The target was protein her-1 from a nematode of the Spirurina, possibly a single domain of the full protein. Its site was a stretch of helical surface with adjoining loops, bearing both nonpolar and acidic side chains. The binder was a nanobody of 113 residues, numbered sequentially along the chain rather than by an antibody scheme. Nothing here was measured: every structure and every effect on binding is a prediction.

Target sequence: MHRVAFVGSLILIALPLTFTKPPQYAVEKCCGTKHADCCMESIRFSRPLHCDTMELRSKITIIDCIQSEMYGFAQLSALNFTDVTCCDVFADNDNDAESECENVCVAVMQMAGLRNDRKLRKIKTCMKRNPLYRCFLRCVQWNHESSAAFVFEEHCSWRNKMLPGKLYLGDELRV

Starting nanobody, the first lead: QVQLQESGGGLVQPGGSLRLSCAASGTINDLNSMGWYRQAPGKERELVASIGPFDITSYAESVEGRFTISRDNVKNTLYLQMNSLKPEDTAMYYCRDRRSNSWGQGTQVTVSS

The predicted pose of the binder on its target:
């Protein structure tokens, strides 16, 4: 896969320092008073967003809102919370029998305060020589470019593992 | 180690509805990735709908808006609600647990006038 028209991957200038807004503004706008303390805890301690009585639709909206408010001008990756479905690439007893990478993937996708490039780095390094990381990136890209369901066996076959890696999302290292 | 059993297939007229069920022997939860697949005679098996972490769903283009996948983690059951059925939906329908790569035996859906 060559560089996609991932608008988010190349809209922002890759500066050494990211310009971010204070967490207070994001929490006020995105979480309201009901979830403010819970959201602030997720941001301060880099923890998955777990708020009492928070429905999934609220969780999706809040996480994406916080990411946009805190990092919108500096983010290089267009990772949305619904891309957590791409953690399915790690549902693979042969490569991830203890569910370590699946659990890491699901956890970091819920971290409202963790910048998307950092989420990708944690997912990439959940195991040594992560053979499924490129499949995760392909799934994310597919979801942003297509309304059709991603099918691992078709879009991330053994052939993808054998292709020389070049250009996925902007911060992908070649292997 | 998940064992799966589909039920709820049958004969239905075009425009009709069916609800498929898939009973699981193991524990399923909102992190398990499961799906419904179908195979018509002479064709390859294809993904129809999937449900993944936090019950987030995806659909094949051919069924979007007509089919709804869901699950009940208390009953260990995956469902496929099929509305506005068409003759081209005629196939054997299978449920699958992705992590274990377990498949059910299938349930036949036939849509004909």
């Amino acid at each position: 896969m060559h560089r996609v028209a991932f608008v988010g991957s190349l809209i922002l200038i890759a500066l050494p320092l990211t310009f971010t807004k204070p967490p207070q503004y994001a929490v006020e706008k995105c979480c309201g008073t009901k979830h403010a303390d819970c959201c602030m805890e997720s941001i301060r301690f880099s923890r998955p967003l777990h708020c009492d009585t928070m429905e999934l639709r609220s969780k999706i909206t809040i996480i994406d809102c916080i990411q946009s408010e805190m990092y919108g001008f500096a983010q290089l990756s267009a990772l949305n919370f619904t891309d957590v479905t791409c953690c399915d690439v790690f549902a693979d007893n042969d490569n991830d029998a203890e569910s370590e990478c699946e659990n890491v993937c699901v956890a970091v996708m819920q971290m409202a305060g963790l910048r998307n490039d950092r989420k990708l780095r944690k997912i990439k390094t959940c195991m040594k020589r992560n053979p499924l990381y490129r499949c995760f990136l392909r799934c994310v890209q597919w979801n942003h470019e297509s309304s059709a369901a991603f099918v691992f066996e078709e879009h991330c076959s053994w052939r993808n593992k054998m292709l020389p890696g070049k250009l996925y999302l902007g911060d992908e290292l070649r292997v | 180690q998940v064992q799966l059993q589909e039920s709820g297939g049958g004969l239905v007229q075009p425009g009709g509805s069916l609800r498929l069920s898939c009973a699981a022997s193991g524990t399923i939860n909102d992190l398990n990735s499961m799906g419904w697949y179908r195979q018509a005679p002479g064709k390859e098996r294809e993904l129809v709908a999937s449900i993944g972490p936090f019950d987030i769903t995806s659909y094949a283009e051919s069924v979007e808006g007509r089919f709804t996948i869901s699950r009940d983690n208390v009953k260990n059951t995956l469902y496929l609600q099929m509305n506005s059925l068409k003759p081209e939906d005629t196939a054997m329908y299978y449920c699958r647990d992705r992590r274990s790569n377990s498949w059910g035996q299938g349930t036949q859906v036939t849509v004909s006038s």

Under Tyr59Leu/Arg98Asp, predicted affinity fell steeply. In the current lead, Tyr59 of CDR2 made a backbone hydrogen bond with target Ala149. Arg98 of CDR3 hydrogen-bonded to the backbone of target Asp88, lay against Ala91 and Phe152, and formed a salt bridge with Glu153. The mutant could not be placed reliably. An aspartate among these acidic residues was plausibly repelled, although the replacements were not separated.

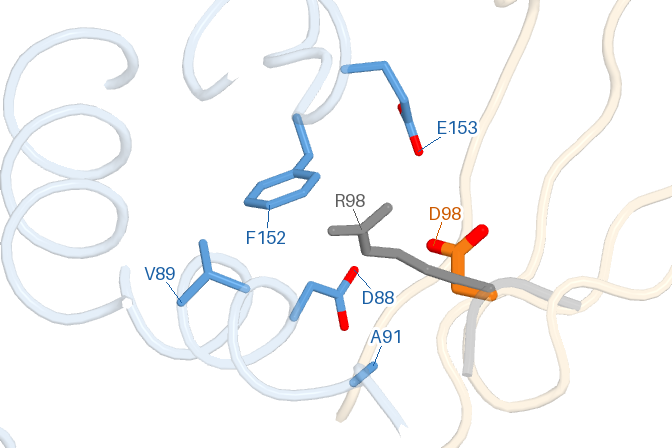
Arg98Asp overlaid on the earlier pose near target Asp88, Phe152 and Glu153, with the old side chain gray, the new one orange and target residues blue. Each close-up shows one of several predicted models, with close polar atoms joined by dashes; the text follows the consensus of the predictions, so the two can differ.

With Phe54Asn/Arg99Trp, computed binding came out far weaker than for the current lead. Phe54 of CDR2 had rested on a largely nonpolar patch formed by target Leu56, Phe81, Val84, Val106 and Gln110. Arg99 of CDR3 had hydrogen-bonded to the target loop around Asn93 and paired with Asp96 and Glu102. No dependable pose emerged, and either the lost ring or the lost charge could have been responsible.

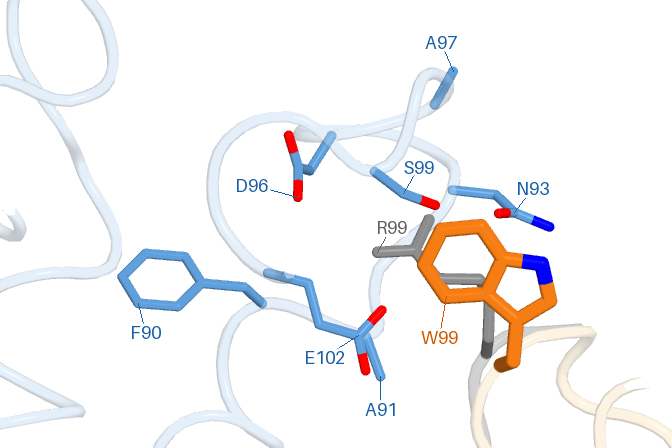
Arg99Trp overlaid on the earlier pose near target Asn93, Asp96 and Glu102.

Introduced into CDR2, Pro53His was a predicted improvement for binding. Proline had offered only nonpolar contact, with target Val84 and Val106. Histidine kept the Val106 contact and added a hydrogen bond to target Glu102, suggesting that this border between nonpolar and acidic surface suited a polar ring. The mutant became the current lead.

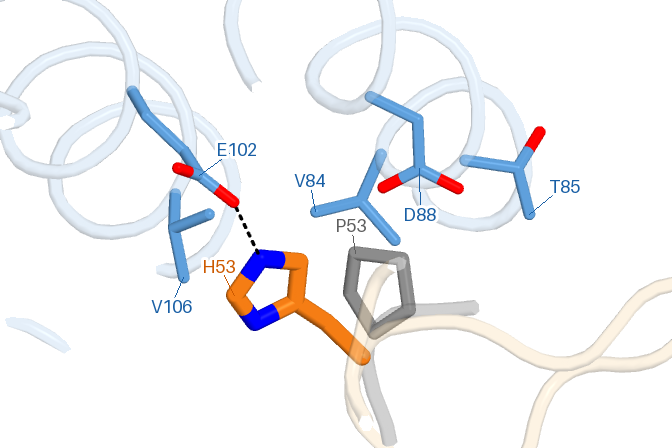
Pro53His beside target Val84, Glu102 and Val106.

Under Ser33Thr/Tyr59Met, modelled affinity moved downward. In CDR1, Ser33 had only grazed target Ala91, whereas threonine lay against Asp88 and hydrogen-bonded to it. Met59 made a backbone hydrogen bond with target Ala149, which tyrosine had merely brushed in this lead. The binder's His53 also gained a bond to target Asp88, while its Arg99 lost a backbone bond to target Asn93. These mostly added contacts did not readily explain the decline.

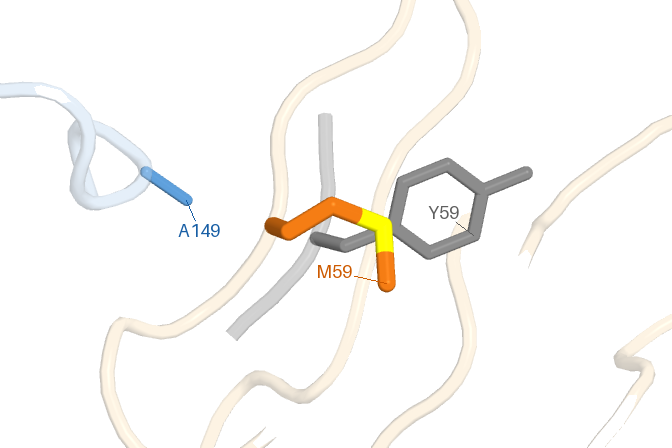
Tyr59Met beside target Ala149.

With Arg98Ser/Ser100Ala, predicted binding was much weaker than for the current lead. Arg98 had reached the backbone of target Asp88 and the ring of Phe152, while the binder's Ser100 had scarcely met target Asn93. The mutant's position was uncertain. Shortening the arginine seemed the likelier cause, since it had more to lose.

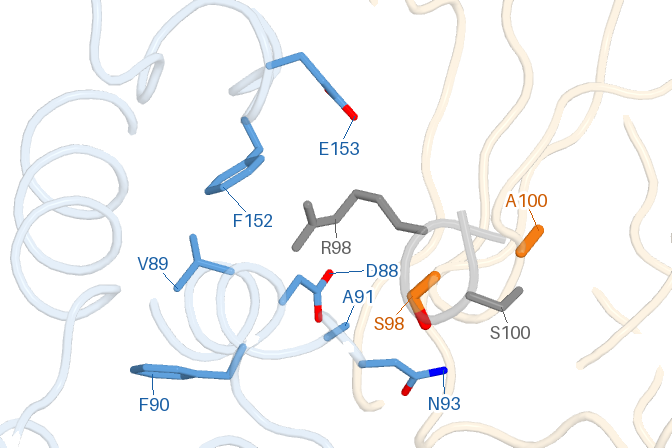
Arg98Ser/Ser100Ala overlaid on the earlier pose near target Asp88, Asn93 and Phe152.

Introduced together, Phe54His/Arg99Phe were a large setback for computed binding. Histidine brought a smaller, more polar ring to the position facing target Leu56, Phe81 and the valines. Phenylalanine could reproduce neither Arg99's hydrogen bond to target Ser99 nor its salt bridge with Glu102. No trustworthy arrangement was found, and the two effects could not be told apart.

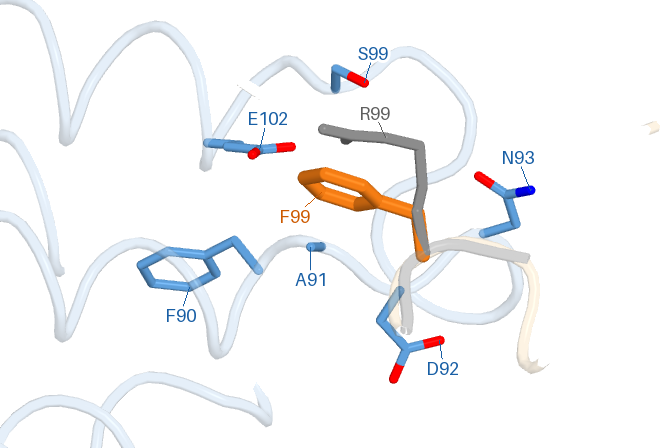
Arg99Phe overlaid on the earlier pose near target Asn93, Ser99 and Glu102.

Under His53Phe/Phe54Thr, expected affinity dropped sharply. The first replacement removed the side chain that hydrogen-bonded to target Glu102, and the second left a short, branched residue where a ring had spanned the nonpolar patch. The complex was poorly defined. A phenylalanine one position earlier apparently could not make up for these losses.

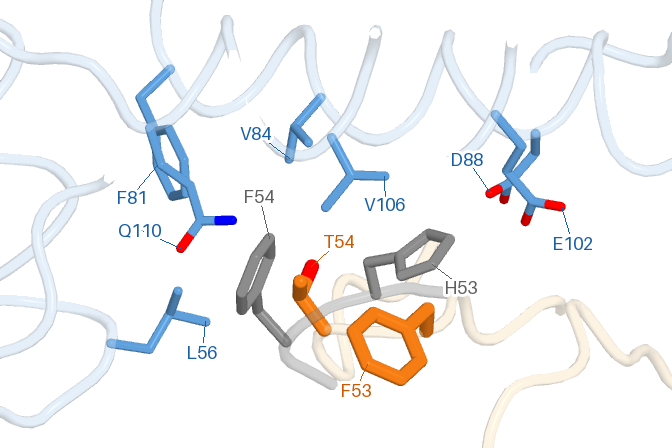
His53Phe/Phe54Thr overlaid on the earlier pose near target Phe81, Val84, Glu102 and Val106.

With Arg98Phe alone, modelled binding came out far below that of the current lead. The ring made only glancing contact with target Asp88, giving up arginine's hydrogen bond to that backbone and its contact with Phe152. The nanobody shifted, its His53 gaining a bond to target Asp88 and its Arg99 losing a backbone bond to target Asn93. Bulk evidently could not stand in for a long, charged hydrogen-bond donor.

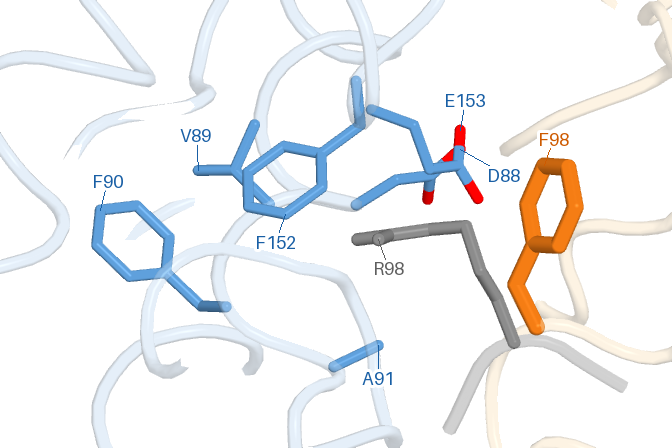
Arg98Phe beside target Asp88, Ala91 and Phe152.

Introduced by itself, Arg99Leu was a severe setback for predicted binding. Arginine had lain on target Ala91, hydrogen-bonded to Asn93 and Ser99, and paired with Glu102. Leucine has neither charge nor side-chain donors, and the mutant had no well-defined pose. This isolated the importance of Arg99, probably as an anchor to the acidic loop and neighbouring helix.

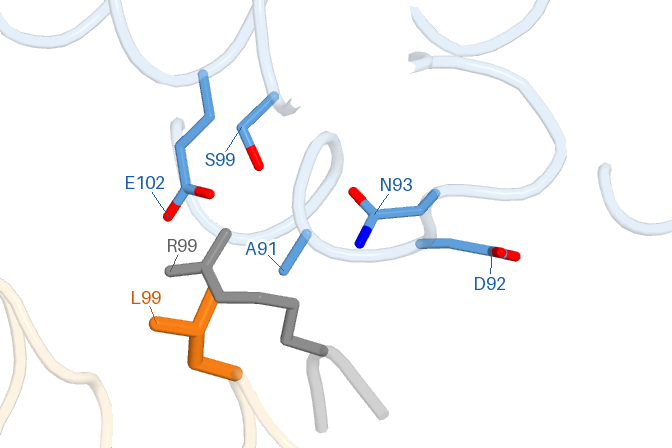
Arg99Leu beside target Ala91, Asn93, Ser99 and Glu102.

Under Ser58Thr/Arg98Ser, computed affinity moved far downward. In CDR2, Ser58 had sat against target Ala149, which threonine only skimmed. Ser98 hardly reached target Asp88 and Ala91, losing the arginine's hydrogen bond and its contact with Phe152. A new bond from the binder's His53 to target Asp88 did not compensate. The result again suggested a need for arginine's reach, though Thr58 may have contributed.

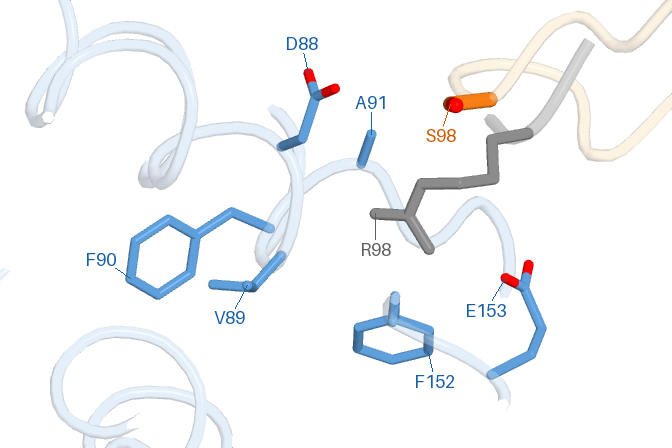
Arg98Ser beside target Asp88, Ala91 and Phe152.

With Leu31Asn/Ser33Val in CDR1, predicted binding came out stronger than for the current lead. Leu31 had no lasting contact in that lead, and asparagine just brushed target Glu102. Valine settled against target Asp88 and Ala91, where serine had only grazed the alanine. The binder's Arg99 gained packing against target Asn93, while its Ser58 lost that against target Ala149. A snugger fit at position 33 may have helped, but neither replacement was tested alone. Both were carried forward.

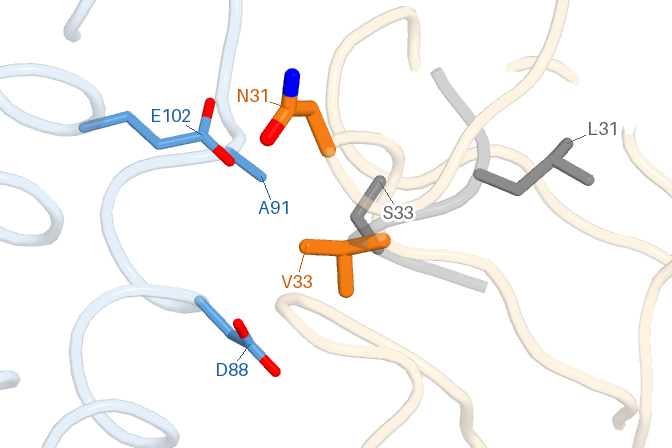
Leu31Asn/Ser33Val beside target Asp88, Ala91 and Glu102.

Introduced into this new lead, Asn29Glu/Ser100Thr was a roughly neutral change for modelled binding. Binder position 29 made no persistent contact with either side chain, and Thr100, like serine, lay at the fringe of target Asn93. The binder's Arg99 lost a backbone bond to that asparagine without evident cost. Both positions appeared peripheral, and the lead was unchanged.

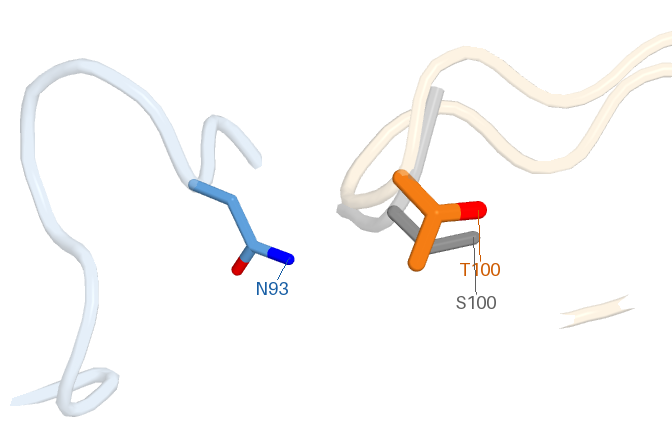
Ser100Thr beside target Asn93.

Under His53Lys/Arg96Lys, predicted affinity declined greatly. Lys53 kept histidine's packing on target Glu102 and Val106, and exchanged its hydrogen bond for salt bridges with Asp88 and Glu102. In CDR3, Lys96 retained arginine's salt bridge with target Glu153. The contacts did not account for the loss. Stripping water from a lysine can cost more than its ion pairs return, but that remained conjecture.

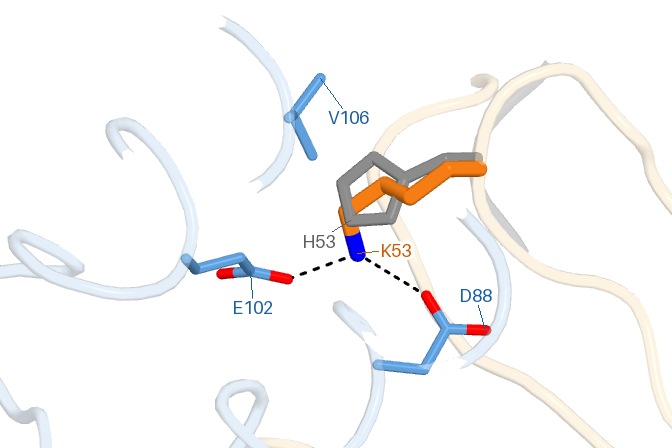
His53Lys beside target Asp88, Glu102 and Val106.

With Asn32Lys/Ile56Phe, computed binding was stronger than for the current lead. In CDR2, Ile56 had touched target Leu56 and Thr85, and phenylalanine extended that contact to Ile60 and Val84. In CDR1, Lys32 came just within reach of target Glu102, whereas asparagine had no stable partner. Wider nonpolar coverage was a plausible cause, perhaps aided by charge attraction, though their shares were unknown. This mutant became the current lead.

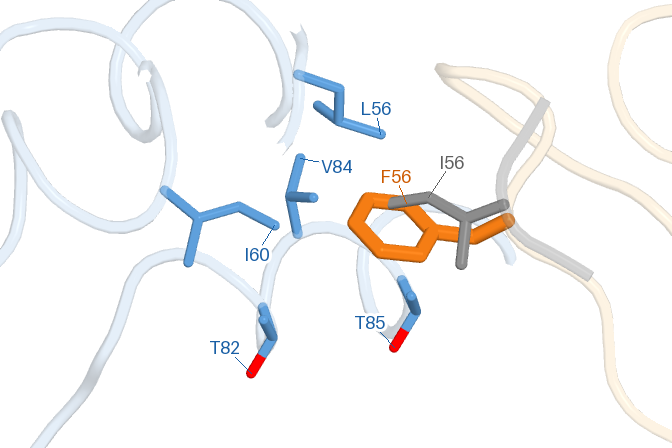
Ile56Phe beside target Leu56, Ile60, Val84 and Thr85.

Introduced into that lead, Arg98Met was a setback for predicted binding. Methionine kept contact with target Ala91 but lost Phe152 and the hydrogen bond to the Asp88 backbone. A long, flexible chain seemed to supply only part of what arginine offered, and the replacement was not kept.

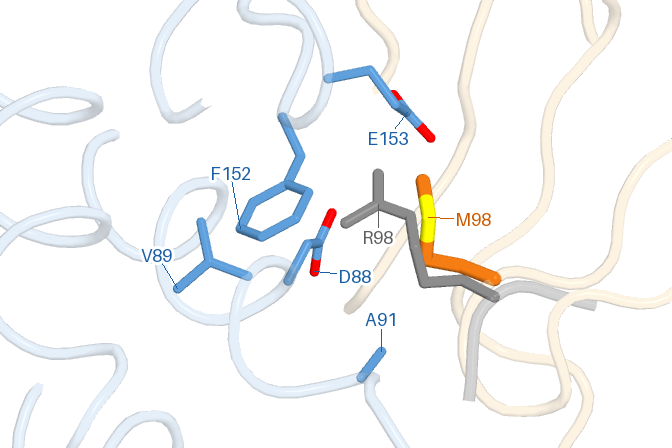
Arg98Met beside target Asp88, Ala91 and Phe152.

The best design overall carried Leu31Asn/Asn32Lys/Ser33Val/Pro53His/Ile56Phe. It was predicted to bind far better than the starting nanobody, with a confidently modelled interface.

Final sequence: QVQLQESGGGLVQPGGSLRLSCAASGTINDNKVMGWYRQAPGKERELVASIGHFDFTSYAESVEGRFTISRDNVKNTLYLQMNSLKPEDTAMYYCRDRRSNSWGQGTQVTVSS

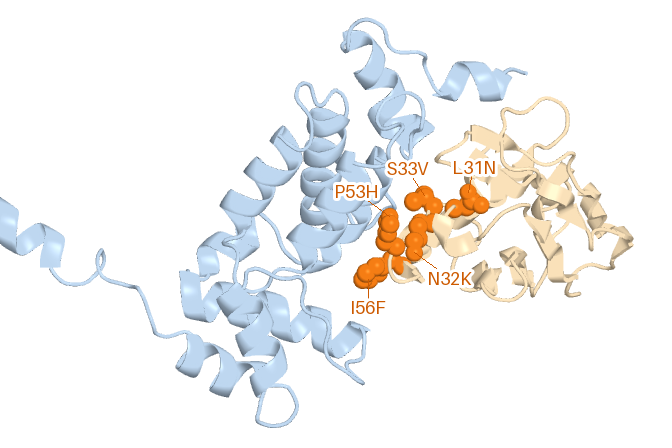
The whole final complex, with the target pale blue, the binder pale orange and side chains that differ from the start as orange spheres.

For this target, the predictions favored arginines in CDR3 facing acidic groups and backbone, with rings in CDR2 covering the helices. The firmest evidence was for binder Arg98, at the Asp88 backbone and Phe152 of the target, and binder Arg99, at the target's Asn93 loop and Glu102. Histidine suited binder position 53, where it could both hydrogen-bond and pack. Phenylalanines at 54 and 56 covered the nonpolar patch, and valine at 33 fitted against target Asp88 and Ala91, though these were only tested alongside other replacements. At the edge of the site, binder Tyr37 and Arg96 engaged target Glu153, and binder Leu47 rested on target Val151.

The predictions argued against short, acidic or nonpolar residues in place of Arg98, against nonpolar ones in place of Arg99 and, less directly, against a smaller polar residue at 54. They also cautioned against assuming that extra hydrogen bonds or salt bridges would strengthen binding.